# Side-chain changes in a minibinder against a ribosomal protein acetyltransferase

The target was [ribosomal protein bS18]-alanine N-acetyltransferase from Bacillota.

Target sequence: MNLLIRKMNEEDIEAVTALEAASFTTPWSKDAFTSSLKDSNYRFYVAYDGDIHIGTVGFTLTKPEADISNVCVSTSYRRQGIAYKLLAYGMEDTSKEGITDFTLEVREGNKSAIGLYEKLGFESAGIRKNFYSNPVENALIMWKK

Starting binder sequence: MSREERKAILRELVKEIVRRAGGGSDYEEFRKIFHEVLDEIWEEYPLDAETFLELKRLARRAIRKYLQ

Co-folded model of the target and the binder:
């Protein structure tokens, strides 16, 4: 694998939109990603294997806090530590701008993702009842402070 | 949920945060109040996750303008 992790730019929009659509029930649109690149409160990071886009993560900044969203890795590339590296890169990069606290929501039954966030230093901080649909499921609220 | 209903909820969310913070609250207290009110909004209104996260983003933007 020839792994590259960096900030998203305009050239990534088509690939990022495609992975988003394949990964989420209610994906961000191409226009939403385009607008986010012009908005100083968003940071998106991308992972590539050579020329193949394989992962995305989004951060919404309200200093000193950031919300993490849009975490996805191509199914062919899972279980290779790519999500960990992508998140760690984005958390380090946003920390240079004064972010000290990170938060996210995750399906309560998603033990793989919860384990990943725990390795990154996140801890459980509460539940939003019936937050997700299809199927209905609680969200676990996690923080890294 | 309609666009107008979302706007009404956003107005109540921002109004309640500002009311609880008062004129003398420091930034750490604003952070606490913001998250407390968000938790209450989720419990009080029939929101889906997408709408809630949108309201959270909009509320953060509105509060930033208030604090400047």
């Amino acid at each position: 694998m020839n792994l590259l992790i960096r900030k998203m730019n305009e050239e990534d929009i088509e690939a990022v939109t495609a992975l988003e659509a394949a990964s989420f029930t209610t994906p961000w649109s191409k226009d939403a990603f385009t607008s986010s690149l012009k908005d100083s409160n968003y940071r998106f990071y991308v992972a590539y294997d050579g020329d193949i886009h394989i992962g995305t993560v989004g951060f919404t900044l309200t200093k000193p806090e950031a919300d993490i969203s849009n975490v996805c890795v191509s199914t062919s590339y899972r279980r290779q530590g790519i999500a960990y590296k992508l998140l760690a890169y984005g958390m380090e990069d946003t920390s240079k701008e004064g972010i000290t606290d990170f938060t996210l929501e995750v399906r309560e039954g998603n033990k793989s993702a919860i384990g990943l966030y725990e390795k990154l230093g996140f801890e459980s901080a509460g539940i939003r009842k019936n937050f997700y649909s299809n199927p209905v499921e609680n969200a676990l609220i996690m923080w890294k402070k | 949920m309609s666009r107008e209903e979302r706007k009404a909820i956003l107005r109540e969310l921002v109004k309640e945060i500002v009311r609880r913070a008062g004129g003398g609250s420091d930034y750490e207290e604003f952070r606490k109040i913001f998250h407390e009110v968000l938790d209450e909004i989720w419990e009080e209104y029939p929101l889906d996750a997408e709408t809630f996260l949108e309201l959270k983003r909009l509320a953060r933007r509105a509060i930033r303008k208030y604090l400047q």

All structures and outcomes described here were computed, and none was confirmed by experiment.

## The binder's third helix and its neighbours

The first variant changed the binder's L to V at position 53 and R to Y at position 61, both in helix 3. L53 had rested against target F131, and R61 had formed a salt bridge with target D39. Under these changes, predicted affinity went down. No reliable binding pose emerged. Valine has less reach than leucine and tyrosine lacks arginine's charge, so either could have been responsible.

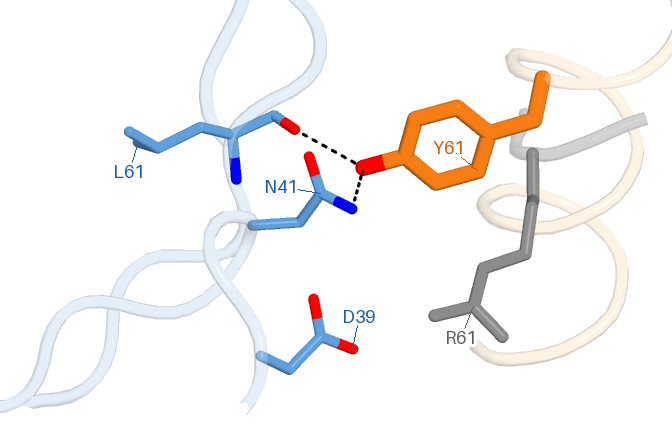
R to Y at position 61 near target D39, N41 and L61, with the old side chain gray, the new one orange and target residues blue. These views use one predicted model apiece and draw its polar contacts as dashes; the text goes by what most predictions agree on, which may be fewer bonds.

The next variant changed A to Q at position 49 and R to G at position 60. A49 had contacted target F131, while R60 had lain against target T62 and paired with its E65 and D67. The effect on predicted binding was favorable, and this became the parent sequence. Q49 reached both F131 and Y132 of the target, whereas G60 only grazed T62 and binder K56 lost its salt bridge to target E105. Wider coverage of the aromatic loop may have outweighed the lost charge pairs.

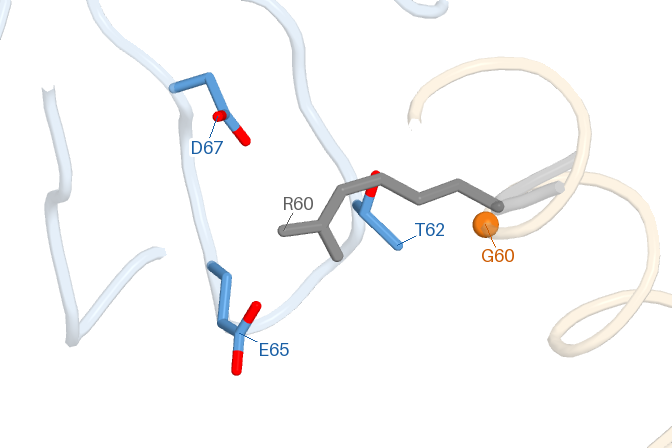
R to G at position 60, with target T62, E65 and D67.

P to G at position 46, a loop site without lasting target contact, was combined with G to R at position 60, where glycine had skimmed target T62. The prediction was a regression from the parent sequence. R60 recovered its contacts, and binder K56 regained target E105. However, binder Y27 lost a hydrogen bond to the backbone of target K63, binder H35 stopped packing against target E65, and binder R31 lay near the like-charged target K145. These shifts, or a looser loop, may have cancelled the gains.

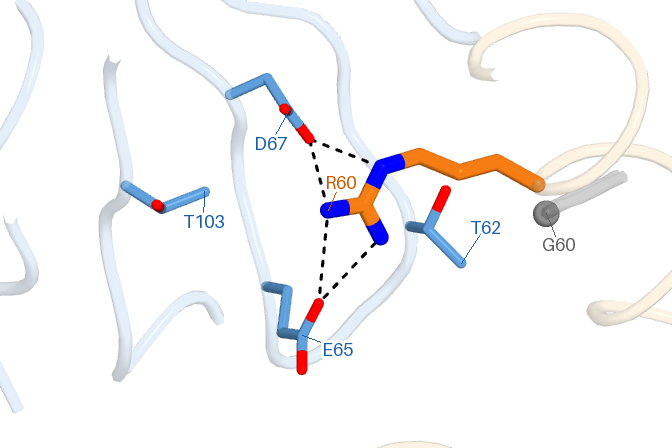
G to R at position 60, with target T62, E65, D67 and T103.

Another variant changed W to I at position 42, K to R at position 56 and R to Y at position 57. W42, in helix 2, had packed against target R128 and F131 and hydrogen-bonded to the backbone of K129. K56 had paired with target D67, and R57 had contacted target T60 and hydrogen-bonded to its Y42. As a result of these changes, predicted affinity decreased sharply. The complex could not be modelled with confidence. One plausible cause was that isoleucine offers neither tryptophan's broad ring nor its hydrogen-bond donor.

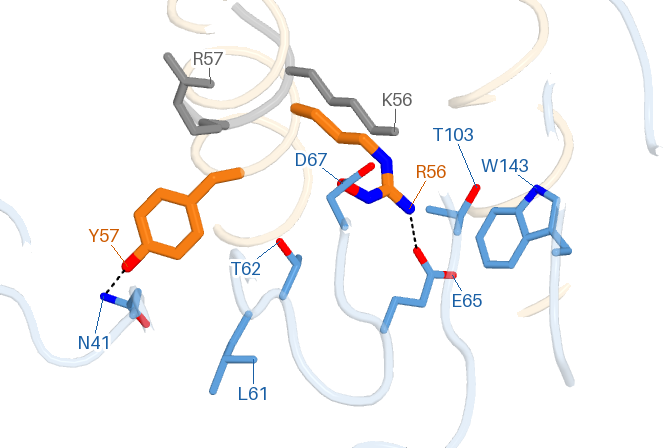
R to Y at position 57 and K to R at position 56, with target N41, L61, T62, E65, D67, T103 and W143.

D to E at position 39 was paired with Q to Y at position 49. Binder D39 had formed a salt bridge with target R128, and Q49 had lain against the target's F131 and Y132. Under this pair, expected affinity fell steeply. The binder's placement became uncertain. Glutamate kept the charge, so its extra length or the bulk of tyrosine may have spoiled the fit.

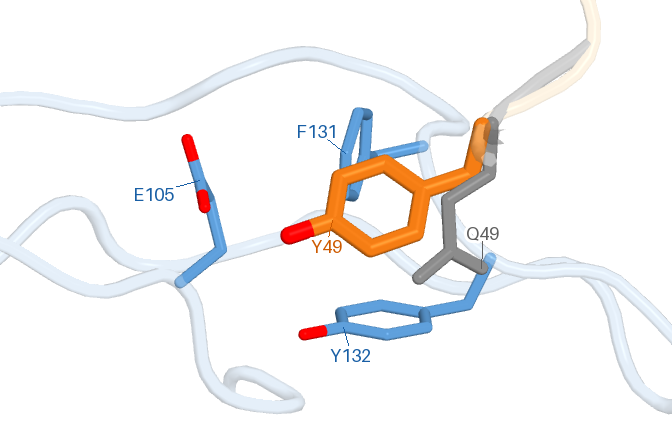
Q to Y at position 49, overlaid on the parent's pose, with target E105, F131 and Y132.

K to I at position 56 and R to P at position 57 replaced the binder's partners for target D67 and for target Y42 and T60, respectively. The effect on modelled binding was strongly detrimental. No dependable pose was found. Isoleucine cannot pair with a carboxylate, and proline probably disturbed helix 3.

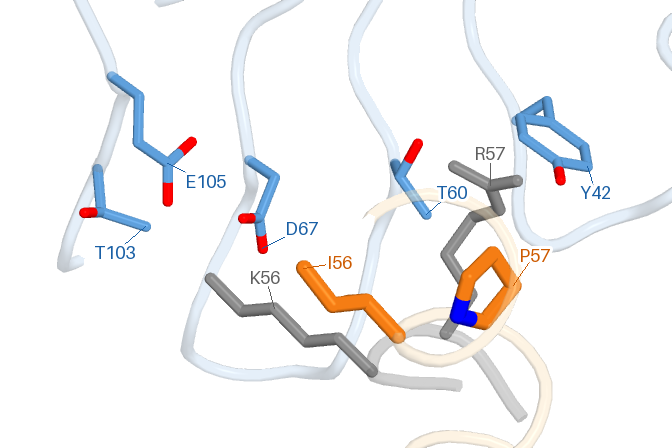
R to P at position 57 and K to I at position 56, overlaid on the parent's pose, with target Y42, T60, D67, T103 and E105.

## The target's aromatic loop and charged strands

The following variant changed S to K at position 25, R to K at position 31 and Q to A at position 49. S25 lay in a loop with no stable target contact. R31, in helix 2, had touched target P64 and paired with E65 and D101, while Q49 had covered target F131 and Y132. Predicted binding fell below that of the parent sequence. K25 made no lasting contact, K31 touched target E65 but kept a salt bridge only to D101, and A49 no longer reached target Y132. Binder K56 gained target E105 but also approached the positive R128. The loss was consistent with a benefit from glutamine at position 49, though it did not isolate one.

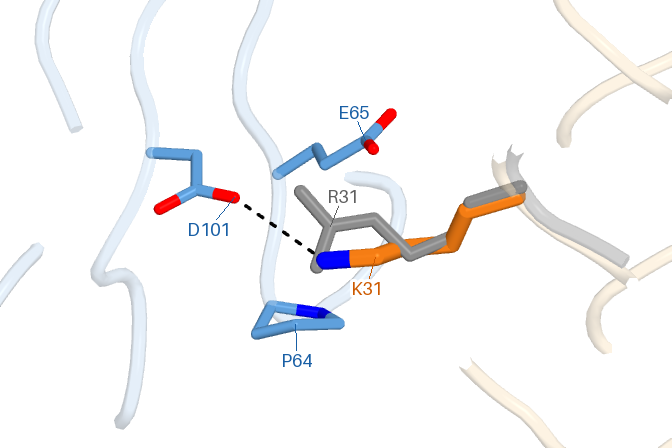
R to K at position 31, with target P64, E65 and D101.

W to M at position 42, L to Q at position 53 and R to L at position 57 came together. Binder W42 and L53 had both leaned on target F131, and R57 had hydrogen-bonded to target Y42. As a result, computed affinity dropped greatly. The pose was unresolved. Flexible methionine and polar glutamine may have made a poor seat for the phenyl ring, and leucine could not supply the hydrogen bond.

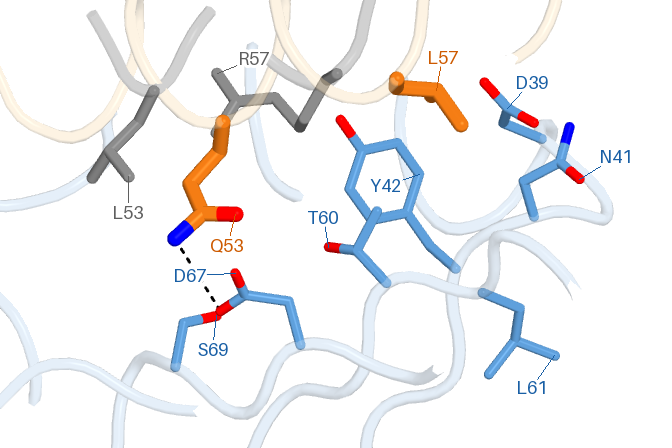
R to L at position 57 and L to Q at position 53, with target D39, N41, Y42, T60, L61, D67 and S69.

D to W at position 39 replaced the acid paired with target R128, and G to L at position 60 replaced the glycine beside target T62. Under these changes, predicted affinity went far down. No trustworthy complex was obtained. Both placed hydrophobic bulk near charged target residues, which may have been costly.

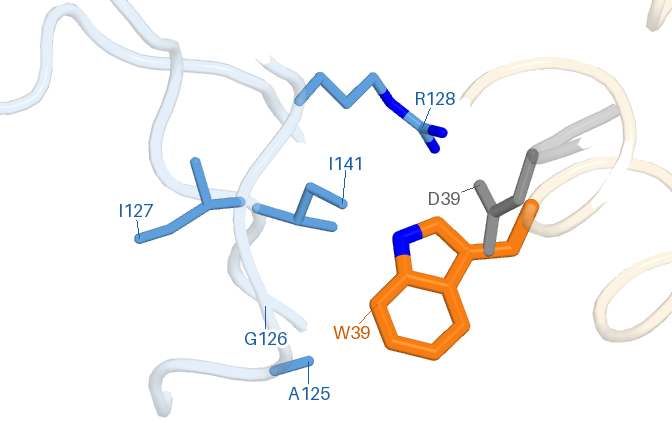
D to W at position 39, with target A125, G126, I127, R128 and I141.

The next variant changed K to H at position 56, the partner of target D67, and G to A at position 60, at the edge of target T62. The effect on expected binding was severely detrimental. The binder had no well-defined placement. Histidine is shorter than lysine and mostly neutral, making a lost salt bridge a likelier cause than the added methyl group.

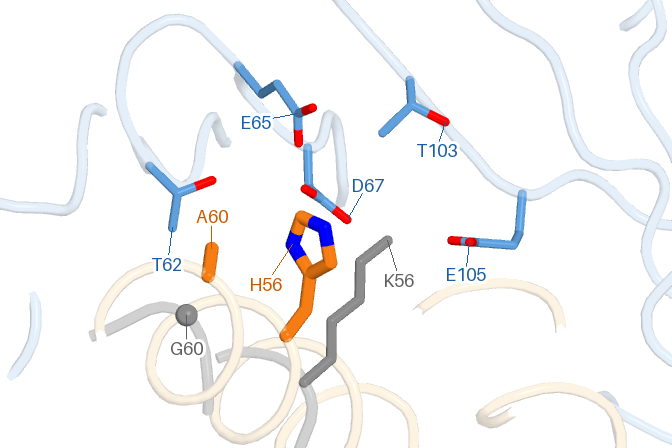
K to H at position 56 and G to A at position 60, with target T62, E65, D67, T103 and E105.

## The surface around target E65 and D67

R to Q at position 31 and H to F at position 35 were combined with R to A at position 57. R31 had paired with target E65 and D101, H35 had hydrogen-bonded to E65 and touched target W143, and R57 had engaged target Y42 and T60. The model indicated a large regression from the parent sequence. It gave no credible pose. Phenylalanine and alanine cannot make the side-chain hydrogen bonds they displaced, which could account for the decline.

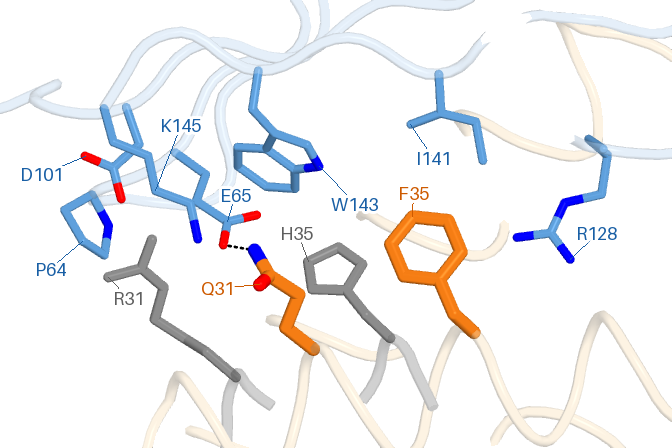
R to Q at position 31 and H to F at position 35, with target P64, E65, D101, R128, I141, W143 and K145.

K to N at position 56 accompanied R to L at position 64. K56 had paired with target D67, whereas R64 had only brushed the target's N41, L61, T62 and K63. As a result of the pair, predicted affinity decreased markedly. The binding mode was uncertain. Because R64 had made so little contact, the short, neutral asparagine was the more probable cause.

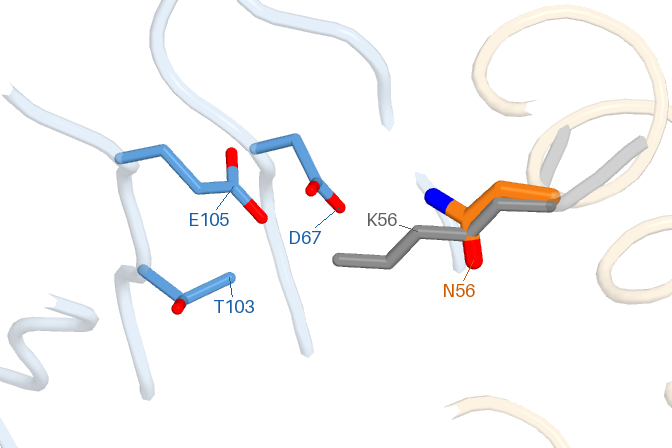
K to N at position 56, overlaid on the parent's pose, with target D67, T103 and E105.

A further variant changed R to H at position 31, D to L at position 39 and Q to E at position 49. The old residues had, respectively, paired with target E65 and D101, paired with target R128, and covered target F131 and Y132. Under these changes, modelled affinity fell heavily. No convincing pose remained. Leucine could not balance the charge of target R128, and glutamate may have been unwelcome against the aromatic rings.

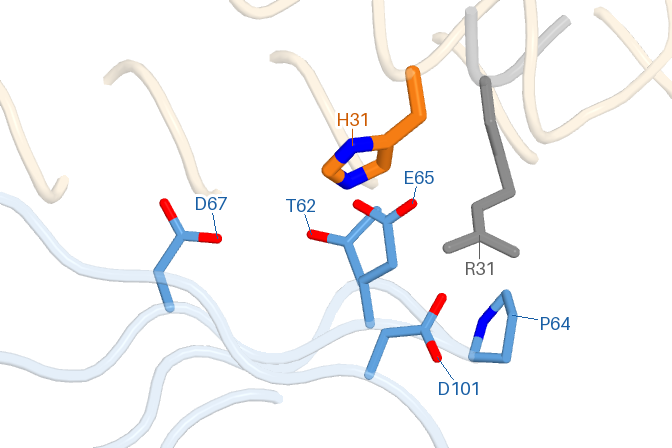
R to H at position 31, with target T62, P64, E65, D67 and D101.

R to V at position 31 and Q to H at position 49 were joined by F to Y at position 52. R31 had paired with target E65 and D101, Q49 had met target F131 and Y132, and F52 had packed against target R128 and F131. The effect on predicted binding was highly detrimental. The complex was poorly defined. Valine offered the acids no polar partner, and the histidine ring or tyrosine hydroxyl may have crowded the aromatic loop.

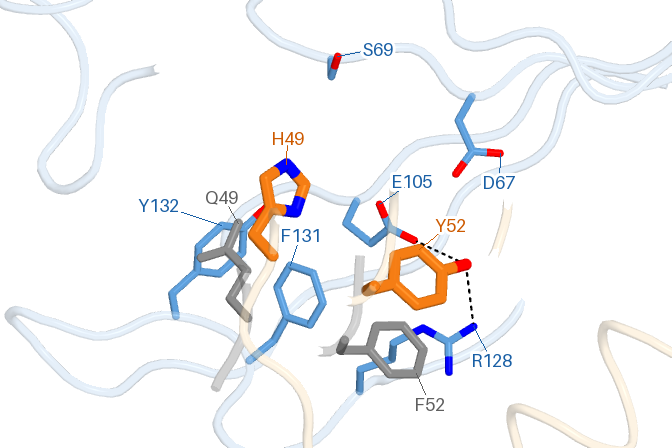
F to Y at position 52 and Q to H at position 49, with target D67, S69, E105, R128, F131 and Y132.

## The binder's second helix and the interface rim

The next variant changed K to Q at position 7, R to S at position 31 and G to R at position 60. K7, in helix 1, had made no persistent target contact. R31 had paired with target E65 and D101, and G60 had grazed target T62. The prediction was an improvement, and this became the parent sequence.

Q7 stayed clear of the target, S31 hydrogen-bonded to target E65, and R60 again paired with target E65 and D67. Binder Y27 exchanged its bond to the backbone of target K63 for hydrogen bonds to E65 and D101, while binder H35 and R57 lost some packing. Arginine at position 60 had earlier accompanied a decline, so its value probably depended on context. The small serine may have left room for Y27 and relieved competition between the arginines for target E65.

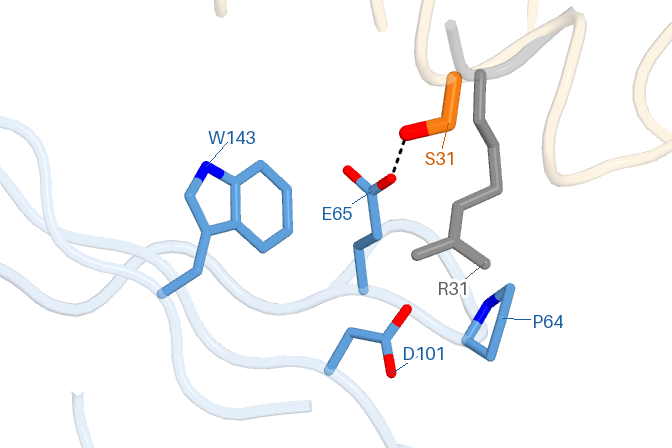
R to S at position 31, with target P64, E65, D101 and W143.

G to A at position 24, F to W at position 30 and R to S at position 64 followed. Neither G24, in a loop, nor F30, in helix 2, had made lasting target contact, while R64 had hydrogen-bonded to target N41. As a result of these changes, predicted affinity increased greatly, and the variant became the parent sequence.

W30 packed against target T62 and E65, A24 remained out of contact, and S64 only skimmed the target. Binder Y27 and H35 gained packing against target D101 and E65, respectively, and binder Q49 gained a hydrogen bond to the backbone of target F131. The larger indole ring plausibly filled a gap, although its contribution was not isolated.

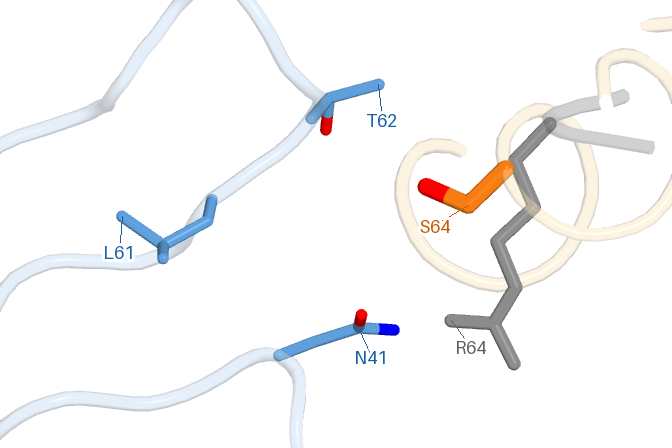
R to S at position 64, with target N41, L61 and T62.

F to L at position 34 was combined with E to D at position 50. F34 had lacked stable target contact, and E50 had lightly touched target T26. Under these changes, expected affinity went down sharply. D50 packed against and hydrogen-bonded to target T26, and L34 grazed target E65. However, binder W30 lost its packing against E65, and binder Q49 lost its bond to the backbone of target F131. F34 may have supported W30 from within the binder, but the contacts did not fully explain so large a decline.

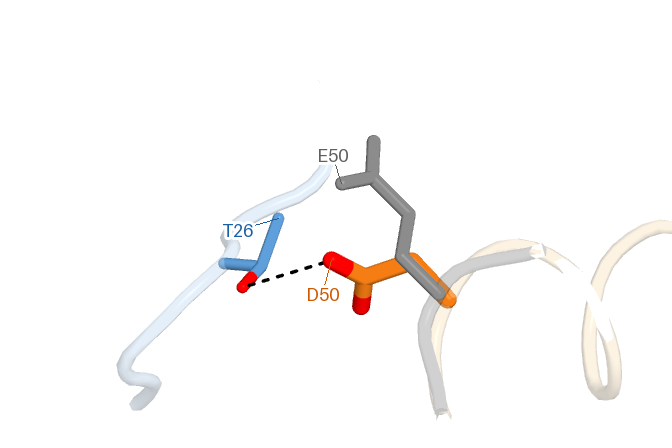
E to D at position 50, with target T26.

## The interface as a whole

The best design was the variant that introduced A24, W30 and S64, carrying forward Q7, S31, Q49 and the restored R60. It was predicted to bind far better than the starting design, with a confidently modelled interface.

Final binder sequence: MSREERQAILRELVKEIVRRAGGASDYEEWSKIFHEVLDEIWEEYPLDQETFLELKRLARRAISKYLQ

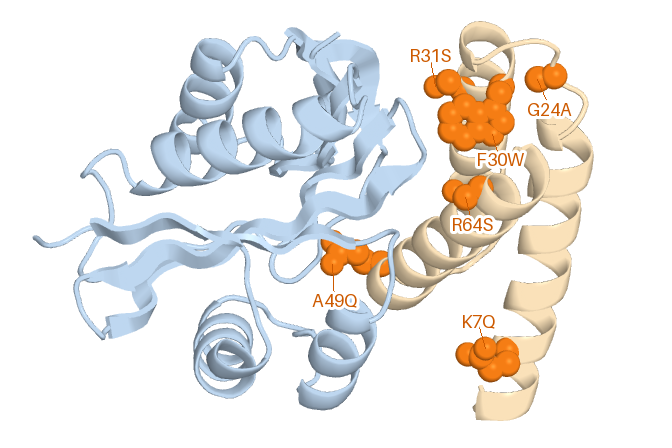
The final complex, with the target pale blue, the binder pale orange and side chains differing from the start as orange spheres.

At the target's R128, F131 and Y132, the predictions favored a broad aromatic and aliphatic surface from binder W42, F52 and L53. This was flanked by a short acid at binder position 39 to pair with target R128, and a neutral glutamine at position 49 to reach the loop's rings and backbone.

Around target T62, E65 and D101, they favored the rings of binder Y27, W30 and H35, with a small hydrogen-bond donor at position 31. Long, positive side chains suited helix 3: K56 faced target D67 and E105, R60 faced E65 and D67 when accompanied by S31, R57 lay against target Y42, and R61 paired with target D39.

Since every variant combined changes, these preferences remained inferences. The predictions argued against replacing binder D39, W42, L53, K56 or R57, placing proline within helix 3, or shrinking F34 and E50 together, even for a new hydrogen bond at the rim.